# Side-chain replacements in a minibinder against AcuA

The target was acetoin dehydrogenase AcuA, and the binder was an 80-residue miniprotein. All structures and binding outcomes described here came from computational prediction rather than measurement.

Target sequence: MNSKYKTVSVTADRPLVGKLLQKHRFHDGLGQFRLPSEQQLAMLDAFQTLDVNLAIAYTEEFIVGYAIILPPEPYERWVKMKEIRVLGVVEVAPPYRNQQAASSLLTALLDEGDYEKNILISLEYRWHWDLDSVNGDSALYKKLLQKLLMKGGFEEVLTNEPDIMNYHDNFMMVRFGRDVPSEIVKRFLELSGNPISNNVR

Starting binder sequence: MDLRSLHARLVRGGMTPEEIVEDLRRAIARAELSPVAREDLEQVASMMARGPYGPEHQDIRRQQVAVLLRRYGLGAPADQ

This is the structural model for those sequences.
């Protein structure tokens, strides 16, 4: 597979990210969440209106991967703590998978973004997953996704969020920045409804 | 209404979350679906049913249901 692509993040070069979102087209394979053109518009909107960090993998004409860290939605419990940010999406077009593009995107976000005073969360839902890439094996997809996130310092944290708690394949991954005080970690575990937080008290 | 007709209405827009959940659950109950497709469609219906969203979030969820239906081969014809 052709591996010629470049990666850039908002932190490294915000004007270039904006130019790419406006002038390049999302690869047709970037349809995991919405039609590629609709997802591109959503990323451009987030880029223009929210405090985001966004990493883009691109070729001469196409965006072939992206990853975004953004504030929680206003209706979510997570807005109650200013330290919380959301790793909302990591998506790579099928022809570019297995070339470490997802890992490179995550590294670009985390190394350049300086999230050591933040708690990053990722809520993962099976119905979002492109299971064709693993021949329908959802357990394998989950393992690969967890392995990717663990390379970024994420760990699984239990939560009582209904859309996570009630479905076996769904899960939450959390990265506690190294500068987050232990009291803030404790408050986060309580906010998330984590059973272990009750036992630590 | 069947799932393909629901997809066509989802693409057109204008459905409330409550209408989407109601029609989706009814169509799922009547459809022949793989176990995985049934579980995923039921899950998204439950996620939609749990809370009101602002107008922007309602539209996002509508689009996601449309993508999910198309992924399982349940999209209406002539979609661009």
């Amino acid at each position: 597979m052709n591996s010629k692509y470049k990666t850039v993040s908002v932190t490294a070069d915000r004007p270039l990210v904006g130019k790419l979102l406006q002038k390049h087209r999302f690869h047709d394979g970037l349809g995991q969440f919405r039609l590629p053109s609709e997802q591109q518009l959503a990323m451009l909107d987030a880029f223009q209106t929210l405090d985001v960090n966004l990493a883009i993998a691109y070729t001469e004409e196409f965006i072939v991967g992206y990853a975004i860290i953004l504030p929680p939605e206003p209706y979510e419990r997570w807005v109650k703590m200013k330290e919380i940010r959301v790793l909302g999406v990591v998506e790579v077009a099928p022809p570019y998978r297995n070339q470490q593009a997802a890992s490179s995107l995550l590294t670009a976000l985390l190394d350049e973004g300086d999230y050591e005073k933040n708690i990053l969360i990722s809520l993962e839902y099976r119905w979002h997953w492109d299971l064709d890439s693993v021949n329908g094996d959802s357990a394998l997809y989950k393992k690969l996704l967890q392995k990717l996130l663990m390379k970024g310092g994420f760990e699984e944290v239990l939560t009582n969020e209904p859309d996570i708690m009630n479905y076996h394949d769904n899960f939450m991954m959390v990265r506690f920045g190294r500068d987050v005080p232990s009291e803030i970690v404790k408050r986060f575990l309580e906010l998330s409804g984590n059973p272990i937080s009750n036992n630590v008290r | 209404m069947d799932l393909r007709s629901l997809h066509a209405r989802l693409v057109r827009g204008g459905m409330t979350p409550e209408e989407i959940v109601e029609d989706l659950r009814r169509a799922i109950a009547r459809a022949e679906l793989s176990p995985v497709a049934r579980e995923d469609l039921e899950q998204v219906a439950s996620m939609m049913a749990r809370g009101p969203y602002g107008p922007e979030h309602q539209d996002i969820r509508r689009q996601q249901v449309a993508v999910l239906l198309r992924r399982y081969g349940l999209g209406a014809p002539a979609d661009q």

The target site comprised a loop spanning G31 to L35, the aromatic and charged stretch from R126 to D130, a patch around D163 and Y167, and the loop residues E73 and Y75. The binder faced it mainly with helices 3 and 4. Each mutant was made from, and compared with, the best design so far, termed the template.

## I60->V + R71->H

I60->V + R71->H was predicted to be strongly deleterious. In helix 4 of the template, I60 lay against target R34, and R71 hydrogen-bonded to the backbone of target Q32 and W127. The mutant could not be placed reliably, possibly because histidine lacks the reach of arginine.

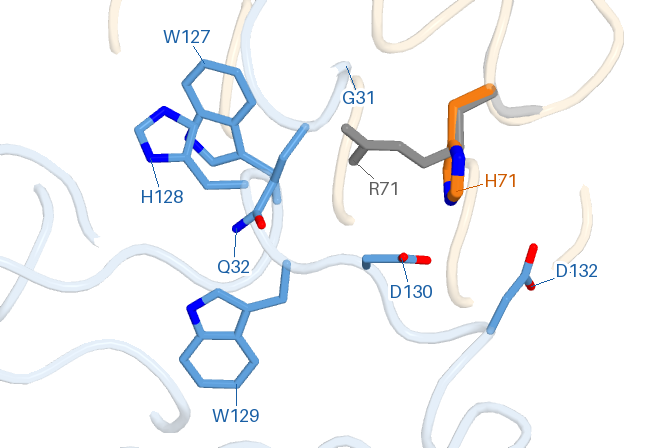
R71->H overlaid on the template's pose near target Q32, W127 and W129, with the old side chain gray, the new one orange and target residues blue. Each close-up shows one of several predicted models, with close polar atoms joined by dashes; the text follows the consensus of the predictions, so the two can differ.

## R61->Q + Q63->M

R61->Q + Q63->M, both in helix 4, was predicted to impair binding. Position 61 lost a marginal contact with target W127, methionine retained the packing against target R34, and binder Q64 gained a hydrogen bond to target H128. These small shifts did not explain the decline.

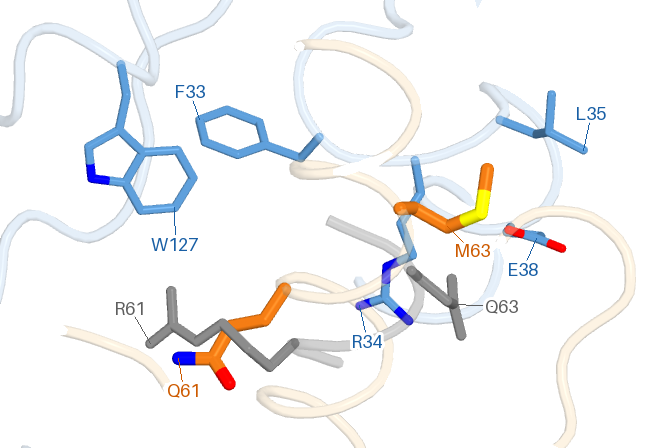
R61->Q + Q63->M with target R34, E38 and W127.

## Q63->K + L68->Y

Q63->K + L68->Y was predicted to destabilize the complex severely, and no dependable binding mode emerged. Lysine may have been repelled by target R34, which Q63 had touched, or tyrosine may have been too bulky where L68 had met target W127.

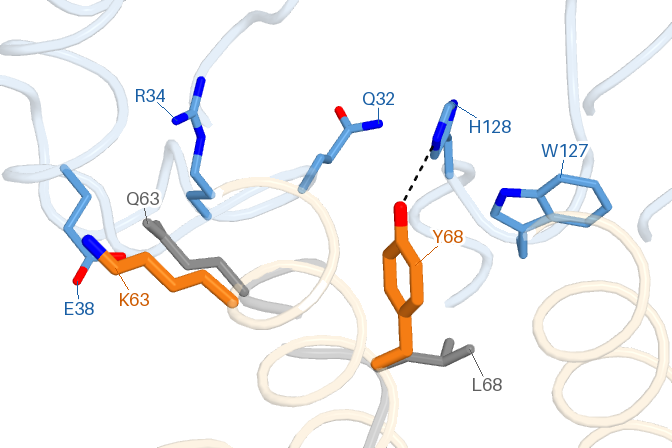
Q63->K + L68->Y with target R34, W127 and H128.

## E39->R + Q43->A

E39->R + Q43->A, in helix 3, was predicted to be deleterious. E39 had formed a salt bridge with target R126, while Q43 had contacted target W127 and Y167 and hydrogen-bonded to N170. The binder adopted a different pose, with both new residues against target R34 and R39 close to its like charge. Losing the original polar partners probably contributed to the move.

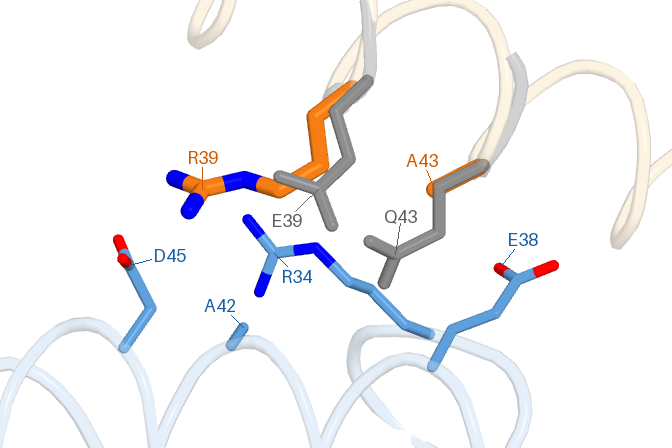
E39->R + Q43->A near target R34, E38 and D45, with the template overlaid on the new pose.

## M47->L + L68->F

For M47->L + L68->F, binding was predicted to be greatly impaired, and the pose was uncertain. M47 in helix 3 had rested against target Y125, W127 and D163, and L68 also touched W127. Both replacements were hydrophobic, suggesting that shape mattered here, although their effects could not be separated.

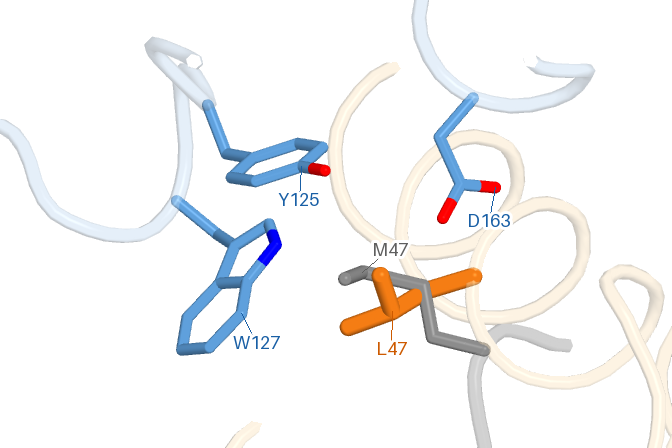
M47->L with target Y125, W127 and D163.

## E56->H + V67->I

E56->H + V67->I, in helix 4, was predicted to be neutral, and the template was retained. Neither residue at 56 engaged the target consistently. Isoleucine kept valine's contact with target R34 but not F33, and binder H57 lost its hydrogen bond to target E73.

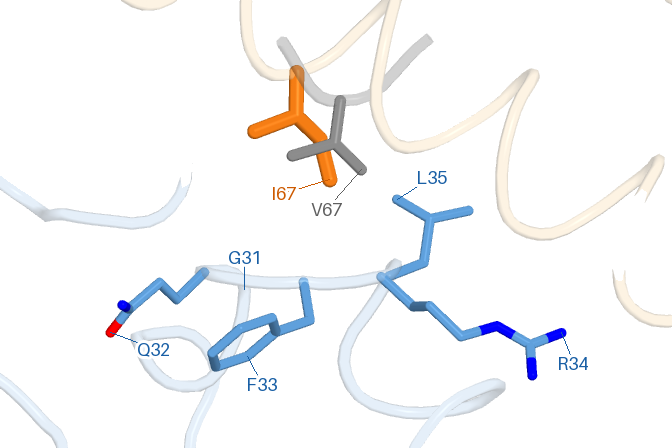
V67->I with target F33, R34 and L35.

## I60->D + R71->H

I60->D + R71->H was predicted to impair binding severely. Aspartate could in principle have paired with target R34, but no reliable complex was obtained. The histidine shared with the first mutant suggested, without proving, that the backbone hydrogen bonds of R71 were needed.

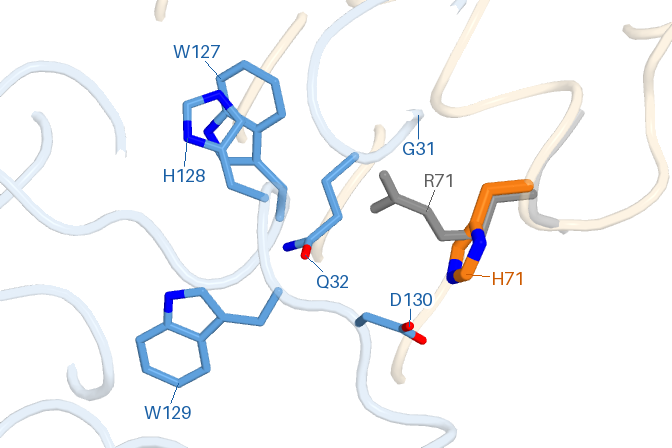
R71->H with target Q32, W127 and W129.

## M47->H

M47->H was predicted to be beneficial and became the template. Histidine gave up the contact with target Y125, stayed against W127 and D163, and added a hydrogen bond to D163. A polar ring probably suited this boundary between an aromatic and an acidic residue. Elsewhere, binder P52 reached target Y75, and binder D59 approached the like-charged target E38.

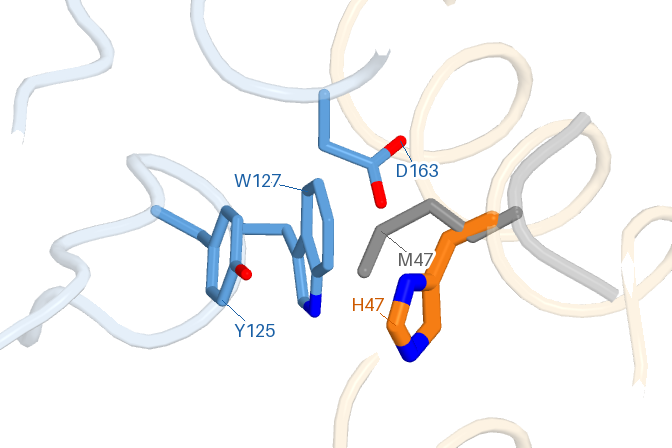
M47->H with target Y125, W127 and D163.

## Q43->H

Q43->H was predicted to be strongly deleterious. Histidine exchanged the hydrogen bond to target N170 for bonds to W127 and D163, and extended its packing to Y125 and D163. However, binder H47 lost contact with target W127, and hydrogen bonds disappeared between the binder V36 backbone and target R126 and between binder H57 and target Y75. The local gains may have come at the expense of the wider fit.

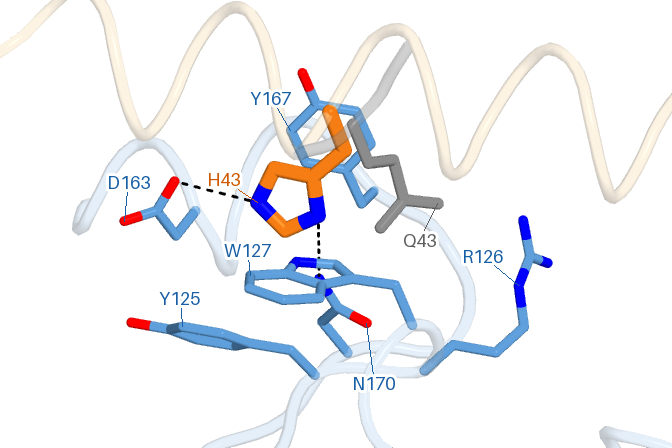
Q43->H with target W127, D163, Y167 and N170.

## H57->R + V67->N

H57->R + V67->N was predicted to stabilize the complex, and both replacements were carried forward. Arginine traded histidine's contacts with target Y75 for a salt bridge to E73. Valine had only leaned on target R34, whereas asparagine contacted F33 and R34 and hydrogen-bonded to the backbone of G31 and F33, as suits an amide facing an exposed loop.

Binder Q63 gained a hydrogen bond to target R34, binder Q64 and R70 reached target R34 and L35 respectively, and binder D59 no longer sat near target E38. Neither replacement could be credited alone.

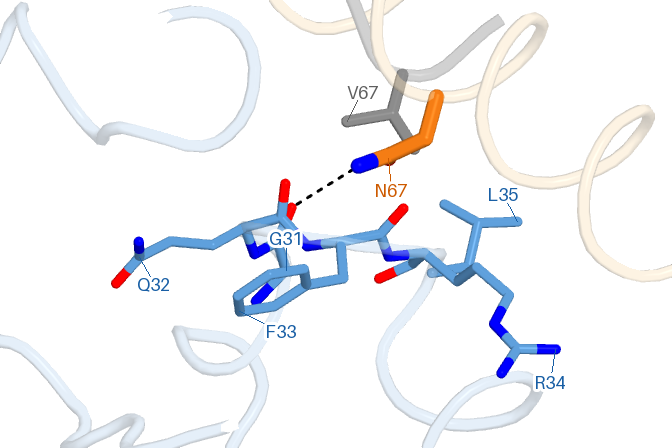
V67->N with target G31, F33 and R34.

## I60->V + Q64->I

I60->V + Q64->I was predicted to leave binding essentially unchanged and was not retained. Valine preserved the contact with target R34, while I64 only grazed R34 and nearby F33 and H128. This tolerance of V60, albeit on a later template, pointed further to R71->H as the problem in the first mutant.

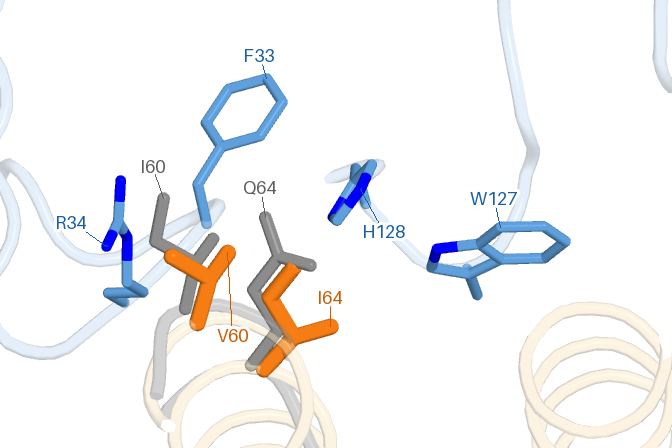
I60->V + Q64->I with target F33, R34 and H128.

## Q43->H on the H47, R57, N67 template

On this template, Q43->H was predicted to be neutral, and glutamine was kept. Histidine again bonded to target W127 and D163 instead of N170, and binder H47 again lost W127. Binder E39 and Q64 gained contacts with target Y167 and W127 respectively, while binder E56 neared the like-charged target D45. The revised helix 4 may have held the binder firmly enough to absorb the change.

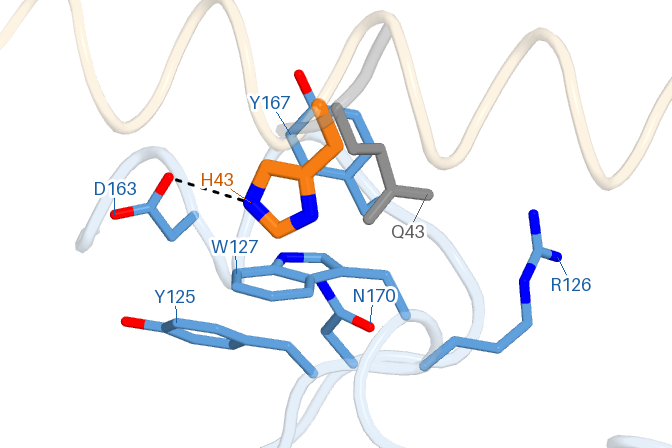
Q43->H with target Y125, W127, D163 and N170.

## V44->A + R71->L

A large destabilization of the complex was predicted for V44->A + R71->L, with no trustworthy pose. Alanine shortened a helix 3 side chain that had touched target W127. Leucine could not reproduce the hydrogen bonds of R71, which now reached the backbone of target Q32, W127 and W129.

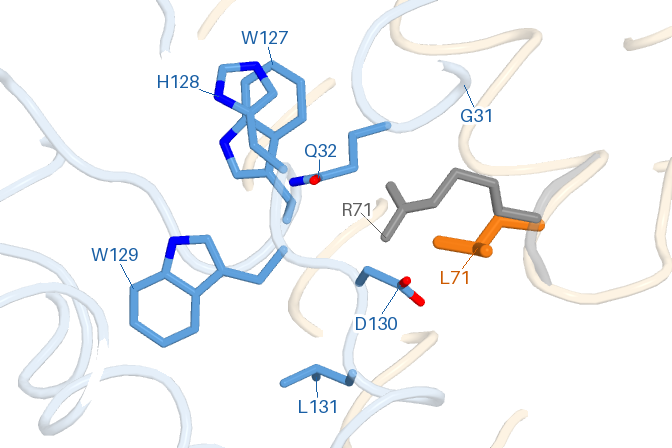
R71->L overlaid on the template's pose near target Q32, W127 and W129.

## R71->M

R71->M alone was predicted to be highly deleterious, and the binder's placement was again unresolved. Methionine is long and flexible but lacks the guanidinium group. This isolated the importance of R71, most likely as a hydrogen-bond donor linking two segments of target backbone.

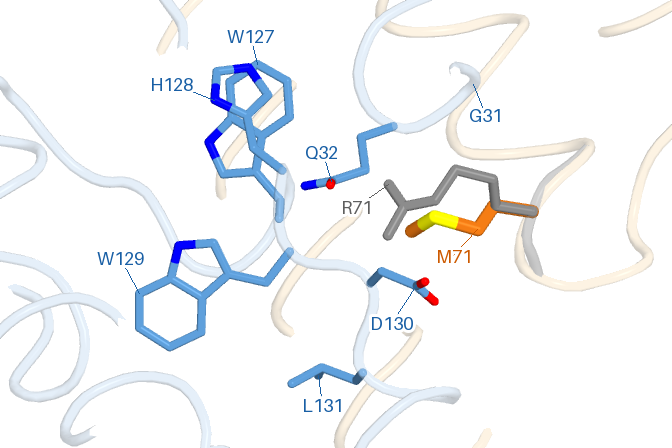
R71->M overlaid on the template's pose near target Q32, W127 and W129.

## R57->N + Q63->W

R57->N + Q63->W was predicted to impair binding greatly. Asparagine touched target E73 without a salt bridge. Tryptophan added contact with target L35 but lost the hydrogen bond to R34. Binder Q64 shifted from target R34 to W127 and H128, and binder R71 no longer lay against target Q32, so the bulky ring may have disturbed the seating of helix 4.

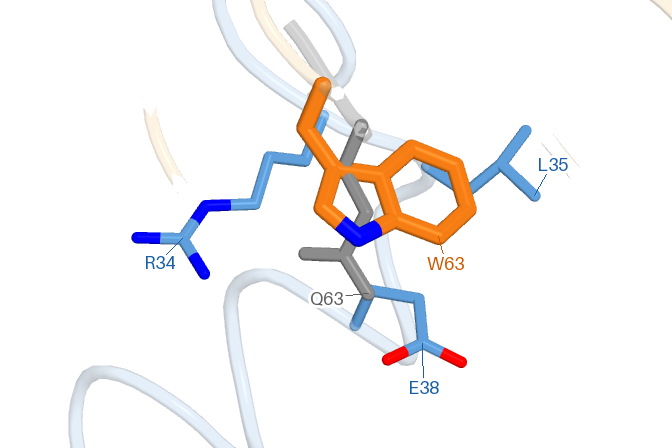
Q63->W with target R34, L35 and E38.

## S46->A + R57->Q

S46->A + R57->Q was predicted to improve binding and became the template. Position 46 only brushed target Y167 before and after, though alanine generally favors a helix. Glutamine relinquished the salt bridge with target E73 and settled against Y75. The salt bridge thus appeared dispensable, but the contacts did not account for the gain.

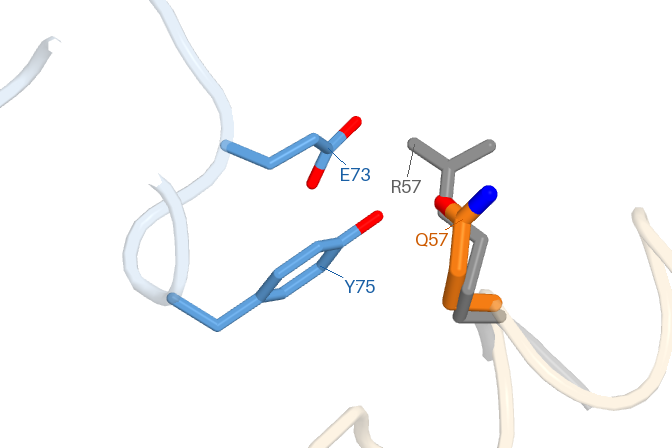
R57->Q with target E73 and Y75.

## H47->F + G54->R

H47->F + G54->R was predicted to destabilize the complex and was not kept. Phenylalanine restored methionine's contact with target Y125 but lost the hydrogen bond to D163. In the binder loop, arginine reached target Y75, where glycine had made no lasting contact, and binder Q64 gained target W127. The result was consistent with a polar preference at 47, although removing a loop glycine may also have been costly.

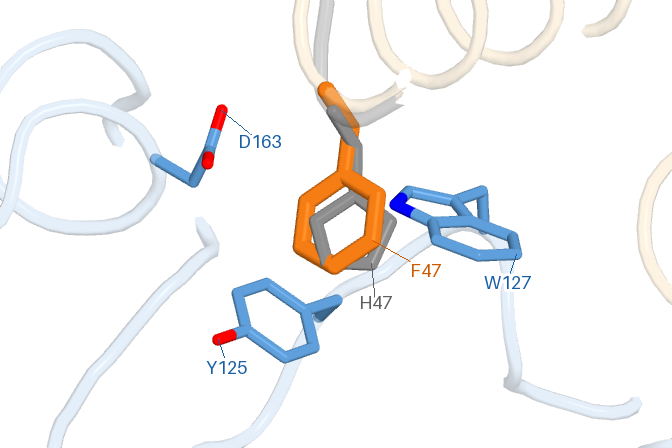
H47->F with target Y125, W127 and D163.

## Final design and interface requirements

The best design carried S46->A + M47->H + H57->Q + V67->N. It had a confidently modelled interface and was predicted to bind far better than the starting binder.

Final binder sequence: MDLRSLHARLVRGGMTPEEIVEDLRRAIARAELSPVAREDLEQVAAHMARGPYGPEQQDIRRQQVANLLRRYGLGAPADQ

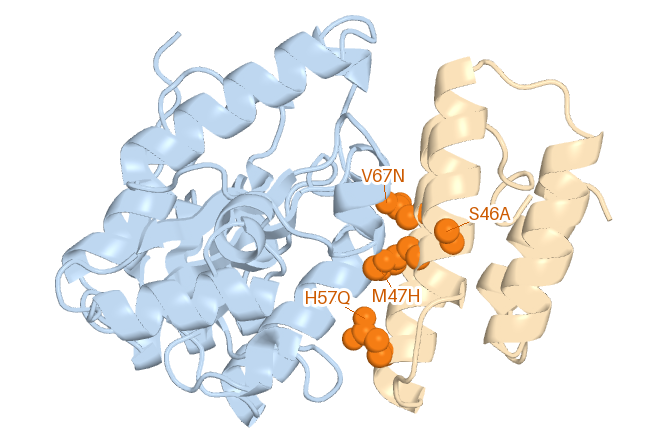
The final complex, with the target pale blue, the binder pale orange and side chains that differ from the start as orange spheres.

The predictions favored polar side chains that satisfied the target's backbone and acidic groups. The clearest requirement was arginine at binder position 71, bonding to the backbone of target Q32, W127 and W129. Binder N67 and R70 bonded to the backbone of the target loop beginning at G31, while binder I60, Q63 and Q64 lay along target R34.

Around target W127, the favored arrangement was compact aliphatic residues at binder positions 44 and 68, glutamine at 43 bonding to target N170, and histidine at 47 bonding to target D163. Acidic binder residues at 39 and 40 paired with target R126, binder R50 paired with target D163, and binder Y53, Q57 and R61 met target Y75.

The predictions most clearly disfavored replacing binder R71, while histidine at 43 was neutral at best. Aromatic residues at 68, tryptophan or lysine at 63, phenylalanine or leucine at 47, and charge reversal at 39 also accompanied poorer predicted binding, though only in combination with other replacements.